# Antibody mutations at a helical site on a DUF86 domain-containing protein

The target, a DUF86 domain-containing protein, presents a largely helical site where nonpolar side chains lie among arginines, carboxylates and neutral polar groups. An antibody covering this surface displaces water from all of them, so it must fit the nonpolar parts while compensating the polar groups it buries. Every structure and binding effect described here is computed, and none is measured.

Target sequence: MLESLEKIERYATGLTFERFARDDRTVDAVVRNLEVIGEAARQIPSEVRERYPEVPWRRVIGLRNVVVHEYFAVDVEIVWTVVRQSLPELKEALRRMMAELGQA

Starting antibody Fv: VH: EVQLVQSGAEVKKPGESLKISCKGSGYSPFNNWIGWVRQMPGKGLEWMGIIEPFTSNTRYSPSFQGQVTISADKSITTAYLQWSSLKASDTAMYYCARVSFNLLVKEALLWGQGTLVTVSS VL: DIVMTQTPLSSPVTLGQPASISCRSSQSLLVSDVLNLFSWLQQRPGQPPRLLIYEADIRASGVPDRFSGSGAGTDFTLKISRVEAEDVGVYYCMQSLQGLRTFGGGTKVEIK

The predicted pose of the binder on its target:
């Protein structure tokens, strides 16, 4: 999960929305990494997920489908919102979780 | 705290124009899409359209396309619903609703208090 | 457009008795086998709608645990285990799979 979050961060670094929306290659790379994040979250045991209810596990697992809609313009804007505003907080929550689990 | 405050009730005559507002507070305009919902007297809820305030991209449900204008002023976190020429059939309660796509917002849907629009001769 | 079909249209209930409301969508709202993009709304008389249940089975803040949601994909159910006087109102299902939401026709819950 963290590797894919870091990739998305790199891909979006320094972009405006307008540049991101026109860069089909970067949008596709971001969407693919959102799928990887979702699959990684599915593999986390349910008892671990229950310890961290601040993470919206169902939405993270379905992340690609949360951001992909039938309306293309809406999808790109949703992807941008997730990248800029949700993923940094998700990354921090996952770092804290990994630190706590590693202490044992 | 996130809140949506709508403009006050309106009494209008057919043919007049009207612009009602929905002001949000406690959130970034880039996080929050605003939808408009009509409820005719004694009827159910009808989604009219939605606007992304950052880009001003607007989508309308088919039955409302060309009937109203949805717009936003992101500098004051306000969305608008506008008619150029009101009809008696526009008499209804109009709600705005905030839709958040931030994954960490648990309750993505919040409602304004409603604006009653009455159109009568 | 995703069509949401609610039943019943009206649910008169004796105080303290259960109520059950069904909603069917014209296409599956389940994504990634775990996430139903489906909500229940409550509208009390004279009030705006409020979010009652999201993701099919998660109660919104301040919603009593006598309300429960269930179902997946195309078929969803709202249950009120013991109807109280403040539960009178109209209940709507809503899909959030598409950016343009659609609602069910509503179910009026009233005390008989």
């Amino acid at each position: 999960m963290l590797e894919s979050l870091e990739k998305i961060e790199r891909y979006a670094t320094g972009l405006t929305f307008e540049r991101f929306a026109r860069d089909d290659r970067t949008v596709d790379a971001v969407v693919r990494n959102l799928e990887v994040i979702g699959e990684a979250a599915r593999q986390i045991p349910s008892e671990v997920r229950e310890r961290y209810p601040e993470v919206p596990w169902r939405r993270v697992i379905g992340l690609r489908n949360v951001v992909v809609h039938e309306y293309f313009a809406v999808d790109v804007e949703i992807v941008w919102t997730v990248v800029r505003q949700s993923l940094p907080e998700l990354k921090e929550a996952l770092r804290r979780m990994m630190a706590e689990l590693g202490q044992a | 705290e996130v809140q949506l405050v709508q403009s006050g009730a309106e009494v209008k005559k057919p043919g007049e124009s009207l612009k009602i507002s929905c002001k949000g507070s406690g959130y970034s305009p880039f996080n929050n899409w605003i939808g408009w919902v009509r409820q005719m007297p004694g009827k159910g809820l009808e989604w009219m359209g939605i606007i992304e305030p950052f880009t001003s991209n607007t989508r309308y449900s088919p039955s409302f396309q060309g009937q109203v204008t949805i717009s936003a002023d992101k500098s004051i976190t306000t969305a608008y619903l506008q008619w150029s020429s009101l009809k008696a059939s526009d008499t209804a309660m109009y709600y705005c609703a905030r839709v958040s796509f931030n994954l960490l917002v648990k309750e993505a849907l919040l409602w304004g208090q409603g604006t009653l629009v009455t159109v009568s001769s | 457009d995703i069509v949401m079909t609610q039943t019943p249209l009206s649910s008169p209930v004796t105080l303290g008795q259960p109520a059950s409301i069904s909603c069917r969508s014209s296409q599956s709202l389940l994504v990634s086998d775990v996430l139903n993009l489906f909500s229940w709304l409550q509208q009390r008389p004279g009030q705006p709608p409020r979010l009652l249940i999201y993701e099919a089975d998660i109660r919104a803040s301040g919603v009593p645990d006598r309300f429960s949601g269930s179902g997946a994909g195309t078929d969803f159910t709202l249950k009120i285990s013991r109807v109280e006087a403040e539960d009178v109102g109209v209940y709507y299902c809503m899909q959030s799979l598409q950016g343009l939401r659609t609602f069910g026709g509503g179910t009026k819950v009233e005390i008989k």

Residues are numbered sequentially along each chain, not by an antibody convention. Each mutant is built from and compared with the reference, the best design up to that point, which is initially the starting Fv.

## 1. Heavy-chain L104F

The heavy-chain L104F mutant, altered in CDR-H3, comes out ahead in the prediction. Leucine lies against target P56 and E89, and phenylalanine keeps these contacts while extending to target S86 and L90. The larger, flat ring probably fills the space between the target's loop and helix more completely. This mutant becomes the reference.

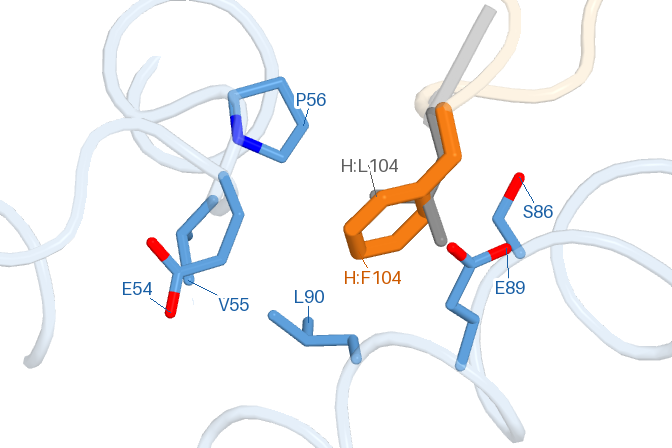
Heavy-chain L104F, with the old side chain in gray, the new one in orange, and target residues including P56, S86, E89 and L90 in blue. In every panel, a dashed line is a polar contact in that particular model; the description keeps to bonds found in a majority of the models.

## 2. Heavy-chain F30L

The predicted effect of heavy-chain F30L, in CDR-H1, is roughly neutral. Both residues hydrogen-bond to target Q85 through the backbone, which may explain why exchanging one nonpolar side chain for another matters little here. The reference is unchanged.

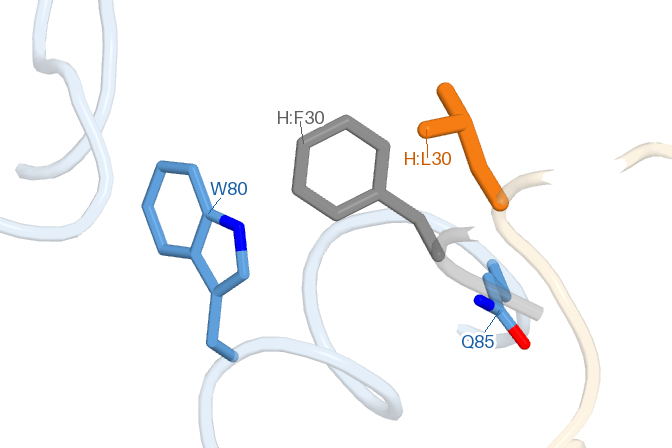
Heavy-chain F30L beside target W80 and Q85.

## 3. Heavy-chain N31S and N102G

With heavy-chain N31S and N102G together, the modelled interface deteriorates. Heavy-chain N31 rests against target Q85 and hydrogen-bonds to it, whereas the shorter serine only grazes it. In CDR-H3, N102 contacts target Q85 and hydrogen-bonds to target S86, and glycine exchanges these interactions for a backbone bond to target R59.

The neighbours adjust too. Heavy-chain L103 gains packing against target R59, V60 and L90, but it and heavy-chain V105 lose their backbone bonds to that arginine, and heavy-chain F104 leaves target S86. Lost polar contacts and a more flexible loop could both contribute, and the pair does not separate them. Neither mutation is kept.

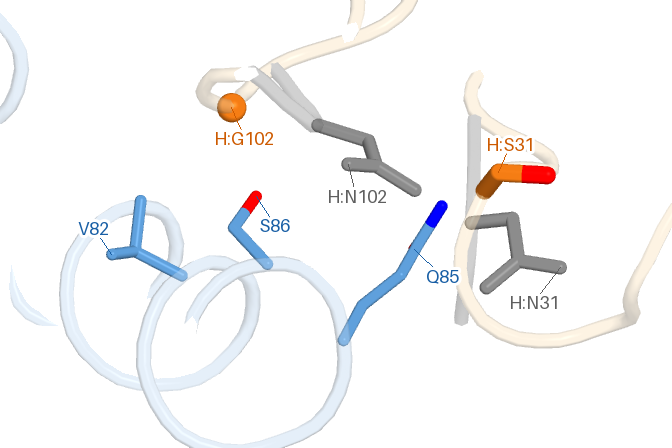
Heavy-chain N31S and N102G with target V82, Q85 and S86.

## 4. Heavy-chain L103V

Heavy-chain L103V comes out about level with the reference in the prediction. This CDR-H3 leucine sits against target L63 and S86, while its backbone hydrogen-bonds to target R59 and S86. Valine preserves those bonds and packs instead against target P56, R59 and V66. A smaller aliphatic side chain thus appears acceptable, but it offers no advantage and leucine stays.

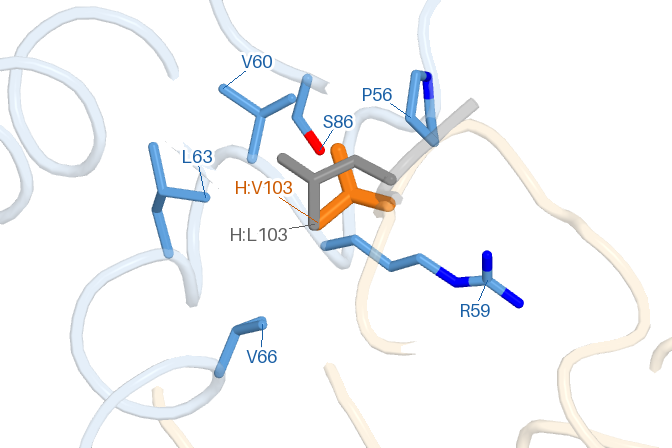
Heavy-chain L103V among target P56, R59, L63, V66 and S86.

## 5. Heavy-chain L103T

For heavy-chain L103T, the predicted effect is strongly negative. The mutant has no reliably modelled placement on the target, so what becomes of leucine's contacts is unknown. Threonine resembles the tolerated valine in shape but has a hydroxyl in place of a methyl group, which suggests that polarity is costly near target L63 and V66. The mutation is dropped.

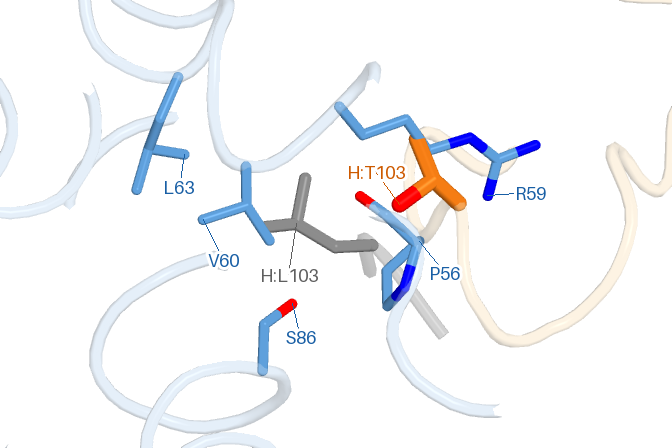
Heavy-chain L103T, overlaid on the reference pose, with target P56, R59, V60, L63 and S86.

## 6. Heavy-chain L103N

Heavy-chain L103N falls far behind in the prediction, and its position on the target is too uncertain to assign contacts. Asparagine is close to leucine in size, but its amide needs hydrogen-bond partners once removed from water. As with threonine, the likely problem is a polar group in nonpolar surroundings. The reference keeps leucine.

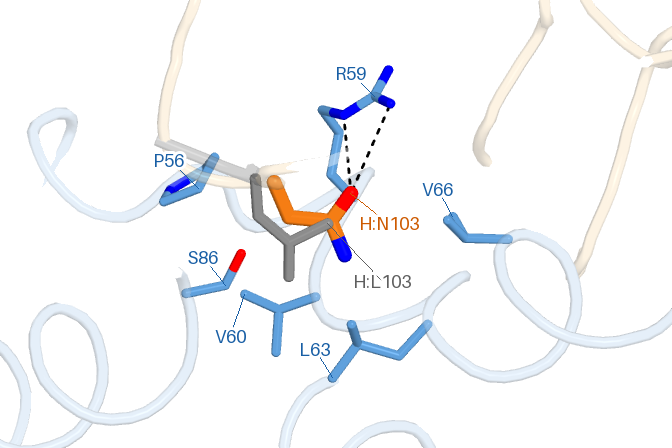
Heavy-chain L103N with target P56, R59, L63, V66 and S86.

## 7. Heavy-chain T55R and N102L

Combining heavy-chain T55R and N102L has a negative predicted effect. In CDR-H2, arginine retains threonine's contact with target F17 and adds packing and a salt bridge to target E77. In CDR-H3, leucine lies against target T81 and Q85 but cannot reproduce asparagine's hydrogen bond to target S86.

Elsewhere, heavy-chain W33 and L103 gain packing, but heavy-chain N31 loses its bond to target Q85, light-chain E55 loses its salt bridge to target R58, and heavy-chain E52 approaches the like-charged target E77. These costs may outweigh the new salt bridge, although neither mutation can be blamed individually. Both are set aside.

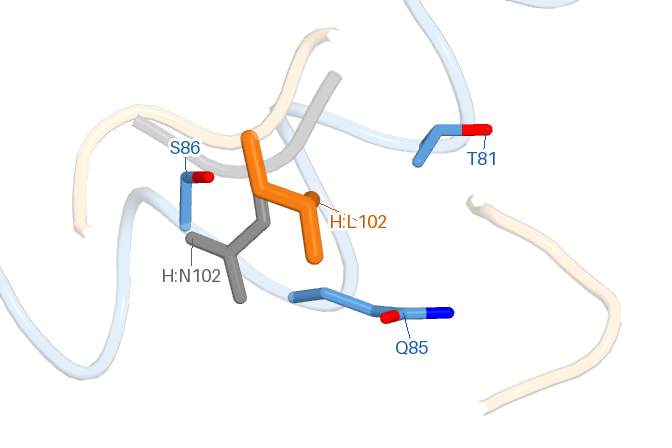
Heavy-chain N102L beside target T81, Q85 and S86.

## 8. Heavy-chain N57V and L103Y

The modelled interface deteriorates sharply when heavy-chain N57V accompanies heavy-chain L103Y. No dependable arrangement of the complex emerges, so any explanation rests on chemistry. Valine cannot make the side-chain hydrogen bond that N57, in CDR-H2, offers target E77, and tyrosine may be too bulky or polar for leucine's place beside target L63. Either or both could be responsible, and neither is retained.

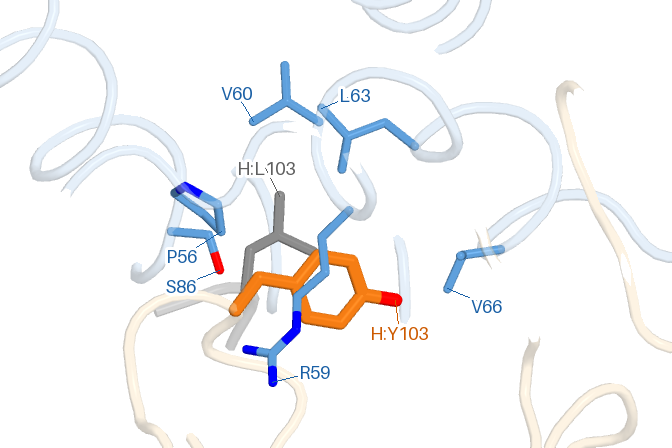
Heavy-chain L103Y with target P56, R59, L63, V66 and S86.

## 9. Heavy-chain F104Q

Heavy-chain F104Q has a large negative predicted effect. Phenylalanine covers target P56, S86, E89 and L90, whereas the glutamine mutant cannot be placed with confidence. Since leucine also packs here, though less extensively, the position seems to favor a broad nonpolar surface, which a flexible amide does not supply. Phenylalanine remains.

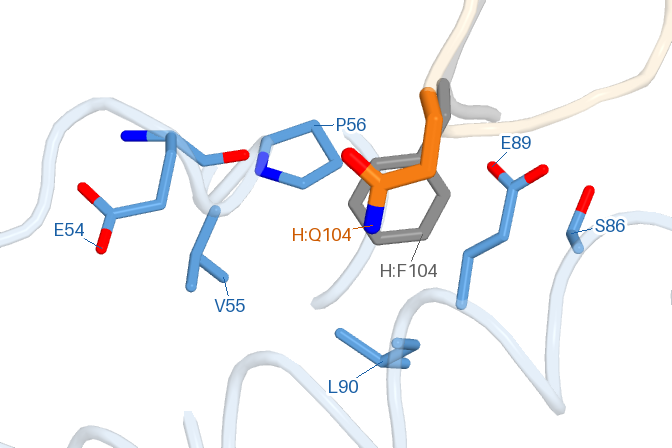
Heavy-chain F104Q near target P56, S86, E89 and L90.

## 10. Light-chain S32A

Light-chain S32A, in CDR-L1, leaves the prediction essentially unchanged. Alanine loses serine's hydrogen bond to target N65 but keeps the backbone bond to target R42 and the contact with target I61. The hydroxyl appears dispensable, perhaps because water serves it about as well as the target does. The reference keeps serine.

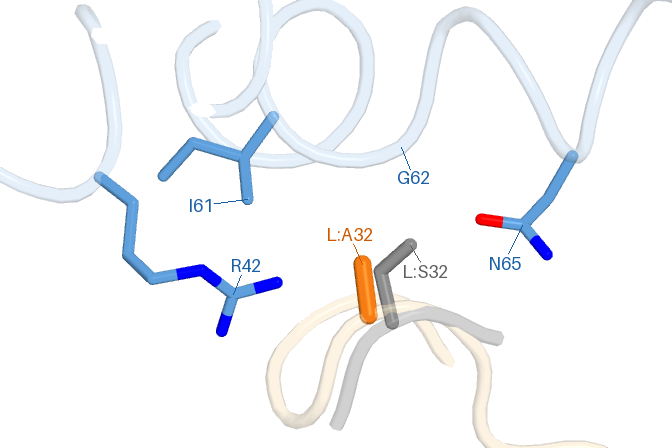
Light-chain S32A with target R42, I61, G62 and N65.

## 11. Heavy-chain V105W

The heavy-chain V105W mutant comes out behind in the prediction. At this CDR-H3 position, both residues engage the target only through a backbone hydrogen bond to its R59, so the indole adds no packing. Light-chain G99 gains a backbone bond to target E70, but target Q85 loses its hydrogen bond with heavy-chain N31 and its packing with heavy-chain N102. The backbone bond from heavy-chain K106 to target R59 also disappears. The added bulk may disturb how the loop sits, and the mutation is not kept.

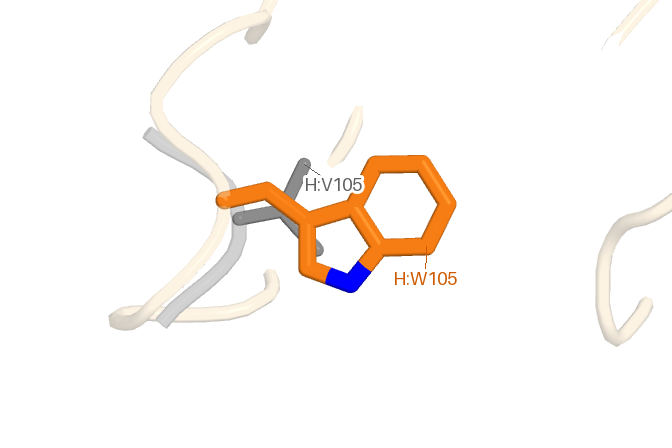
Heavy-chain V105W, with no target residue near enough to be drawn.

## 12. Heavy-chain F30L and N31G

When heavy-chain F30L is paired with N31G, the modelled interface improves. Leucine keeps the backbone bond to target Q85 and now also rests against target W80 and Q85. Glycine gives up asparagine's interactions with target Q85 and forms a backbone hydrogen bond to target T81. The gain comes even though heavy-chain E52 moves near the negative charge of target E77.

Because F30L alone is neutral in the same background, N31G appears necessary for the gain, whether by itself or in cooperation with leucine. Glycine's small size and conformational freedom may let CDR-H1 settle closer to the helix. The double mutant becomes the reference.

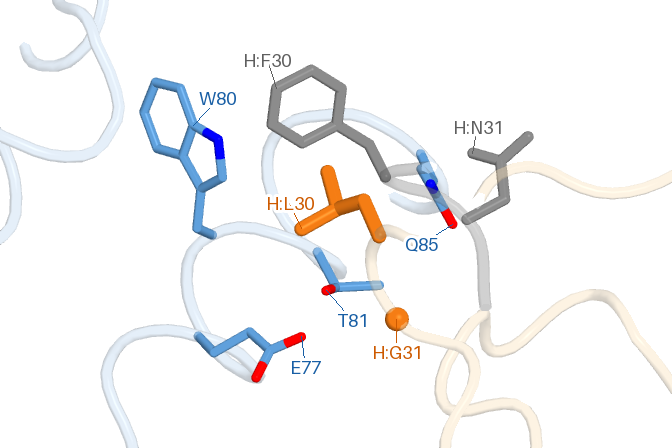
Heavy-chain F30L and N31G with target E77, W80, T81 and Q85.

## 13. Heavy-chain L103P

The prediction puts heavy-chain L103P far behind the reference. Proline contacts target R59, L63, V66 and V82 and retains the backbone bond to target R59, but leucine's backbone bond to target S86 is gone. Nearby, heavy-chain N102 loses its packing with target Q85, and heavy-chain K106 its bond to target R59. Proline lacks a backbone NH and restricts loop geometry, so nonpolar packing is probably insufficient here without a suitable backbone. Leucine is retained.

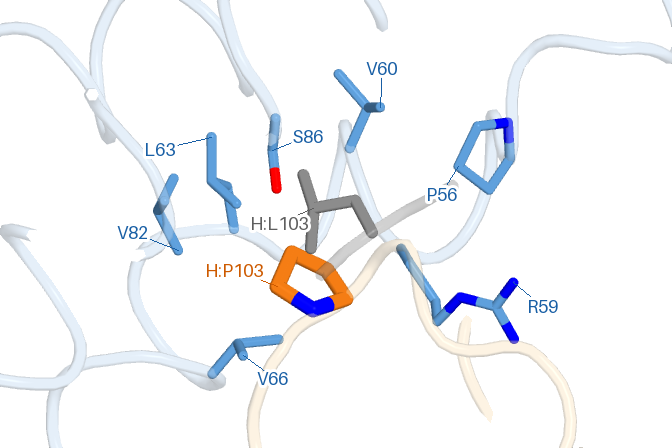
Heavy-chain L103P among target R59, L63, V66, V82 and S86.

## 14. Light-chain G99L

Light-chain G99L, in CDR-L3, has no appreciable predicted effect. Glycine makes no consistent target contact in the reference, and leucine only brushes target D75. In the heavy chain, N57 replaces the like-charged E52 against target E77, while F54 loses contact with target F17. These shifts may offset one another, and the reference stands.

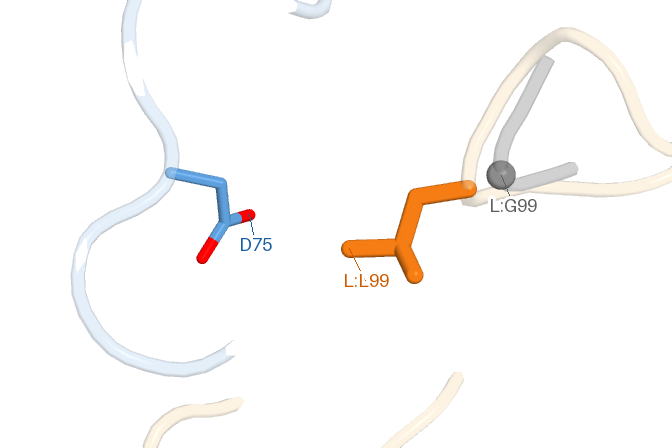
Light-chain G99L near target D75.

## 15. Heavy-chain E52S

The predicted effect of heavy-chain E52S, in CDR-H2, is positive. Glutamate lies against target E77, with its negative charge close to both that residue and target D75. Serine removes the charge and hydrogen-bonds to target E77, plausibly turning a repulsion into an attraction. Heavy-chain W33 and F54 also gain packing against target E77, as does heavy-chain L30 against target T81. The mutation is carried forward.

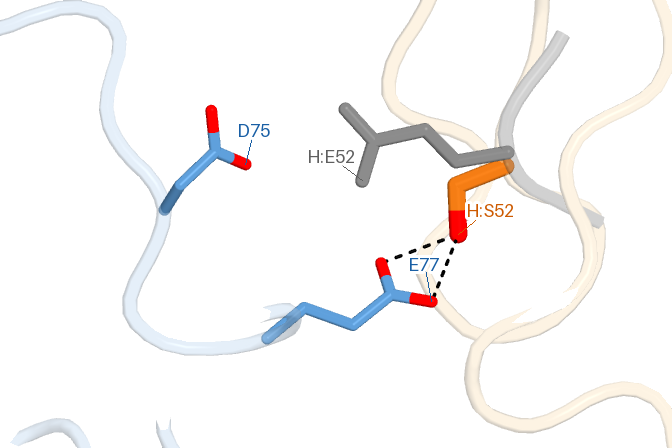
Heavy-chain E52S beside target D75 and E77.

## The final design

The best design of the series carries heavy-chain F30L, N31G, E52S and L104F. It comes out far ahead of the starting Fv in the prediction, although confidence in its modelled interface is only moderate.

Final Fv: VH: EVQLVQSGAEVKKPGESLKISCKGSGYSPLGNWIGWVRQMPGKGLEWMGIISPFTSNTRYSPSFQGQVTISADKSITTAYLQWSSLKASDTAMYYCARVSFNLFVKEALLWGQGTLVTVSS VL: DIVMTQTPLSSPVTLGQPASISCRSSQSLLVSDVLNLFSWLQQRPGQPPRLLIYEADIRASGVPDRFSGSGAGTDFTLKISRVEAEDVGVYYCMQSLQGLRTFGGGTKVEIK

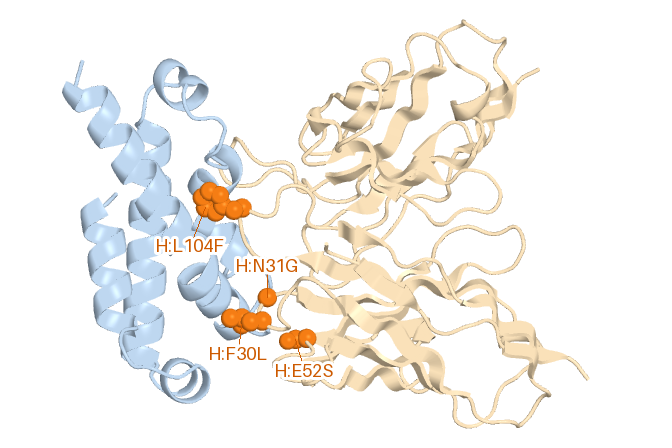
The whole final complex, with the target in pale blue, the binder in pale orange, and the side chains that differ from the start as orange spheres.

## What this target wants from a binder

The predictions favor a nonpolar CDR-H3 anchor supported by backbone hydrogen bonds to target R59 and S86. Heavy-chain position 103 suits leucine or valine near target L63 and V66, and position 104 does best with phenylalanine, of the residues tried, across target P56, S86, E89 and L90. Asparagine at heavy-chain position 102 bonds to target S86 and seems worth keeping, though its replacements are tested only in pairs.

Around this anchor, the predictions favor leucine and glycine together at heavy-chain positions 30 and 31, against target W80, T81 and Q85, and a small neutral hydrogen-bond donor at heavy-chain position 52, facing target E77. Light-chain E55 and D57 supply carboxylates to the basic patch at target R58 and R59, although no mutant tests their contribution.

The changes that the predictions disfavor all lie in the heavy chain: polar side chains at 103 or 104, proline at 103, the bulk of tryptophan at 105, and a negative charge at 52 beside target D75 and E77.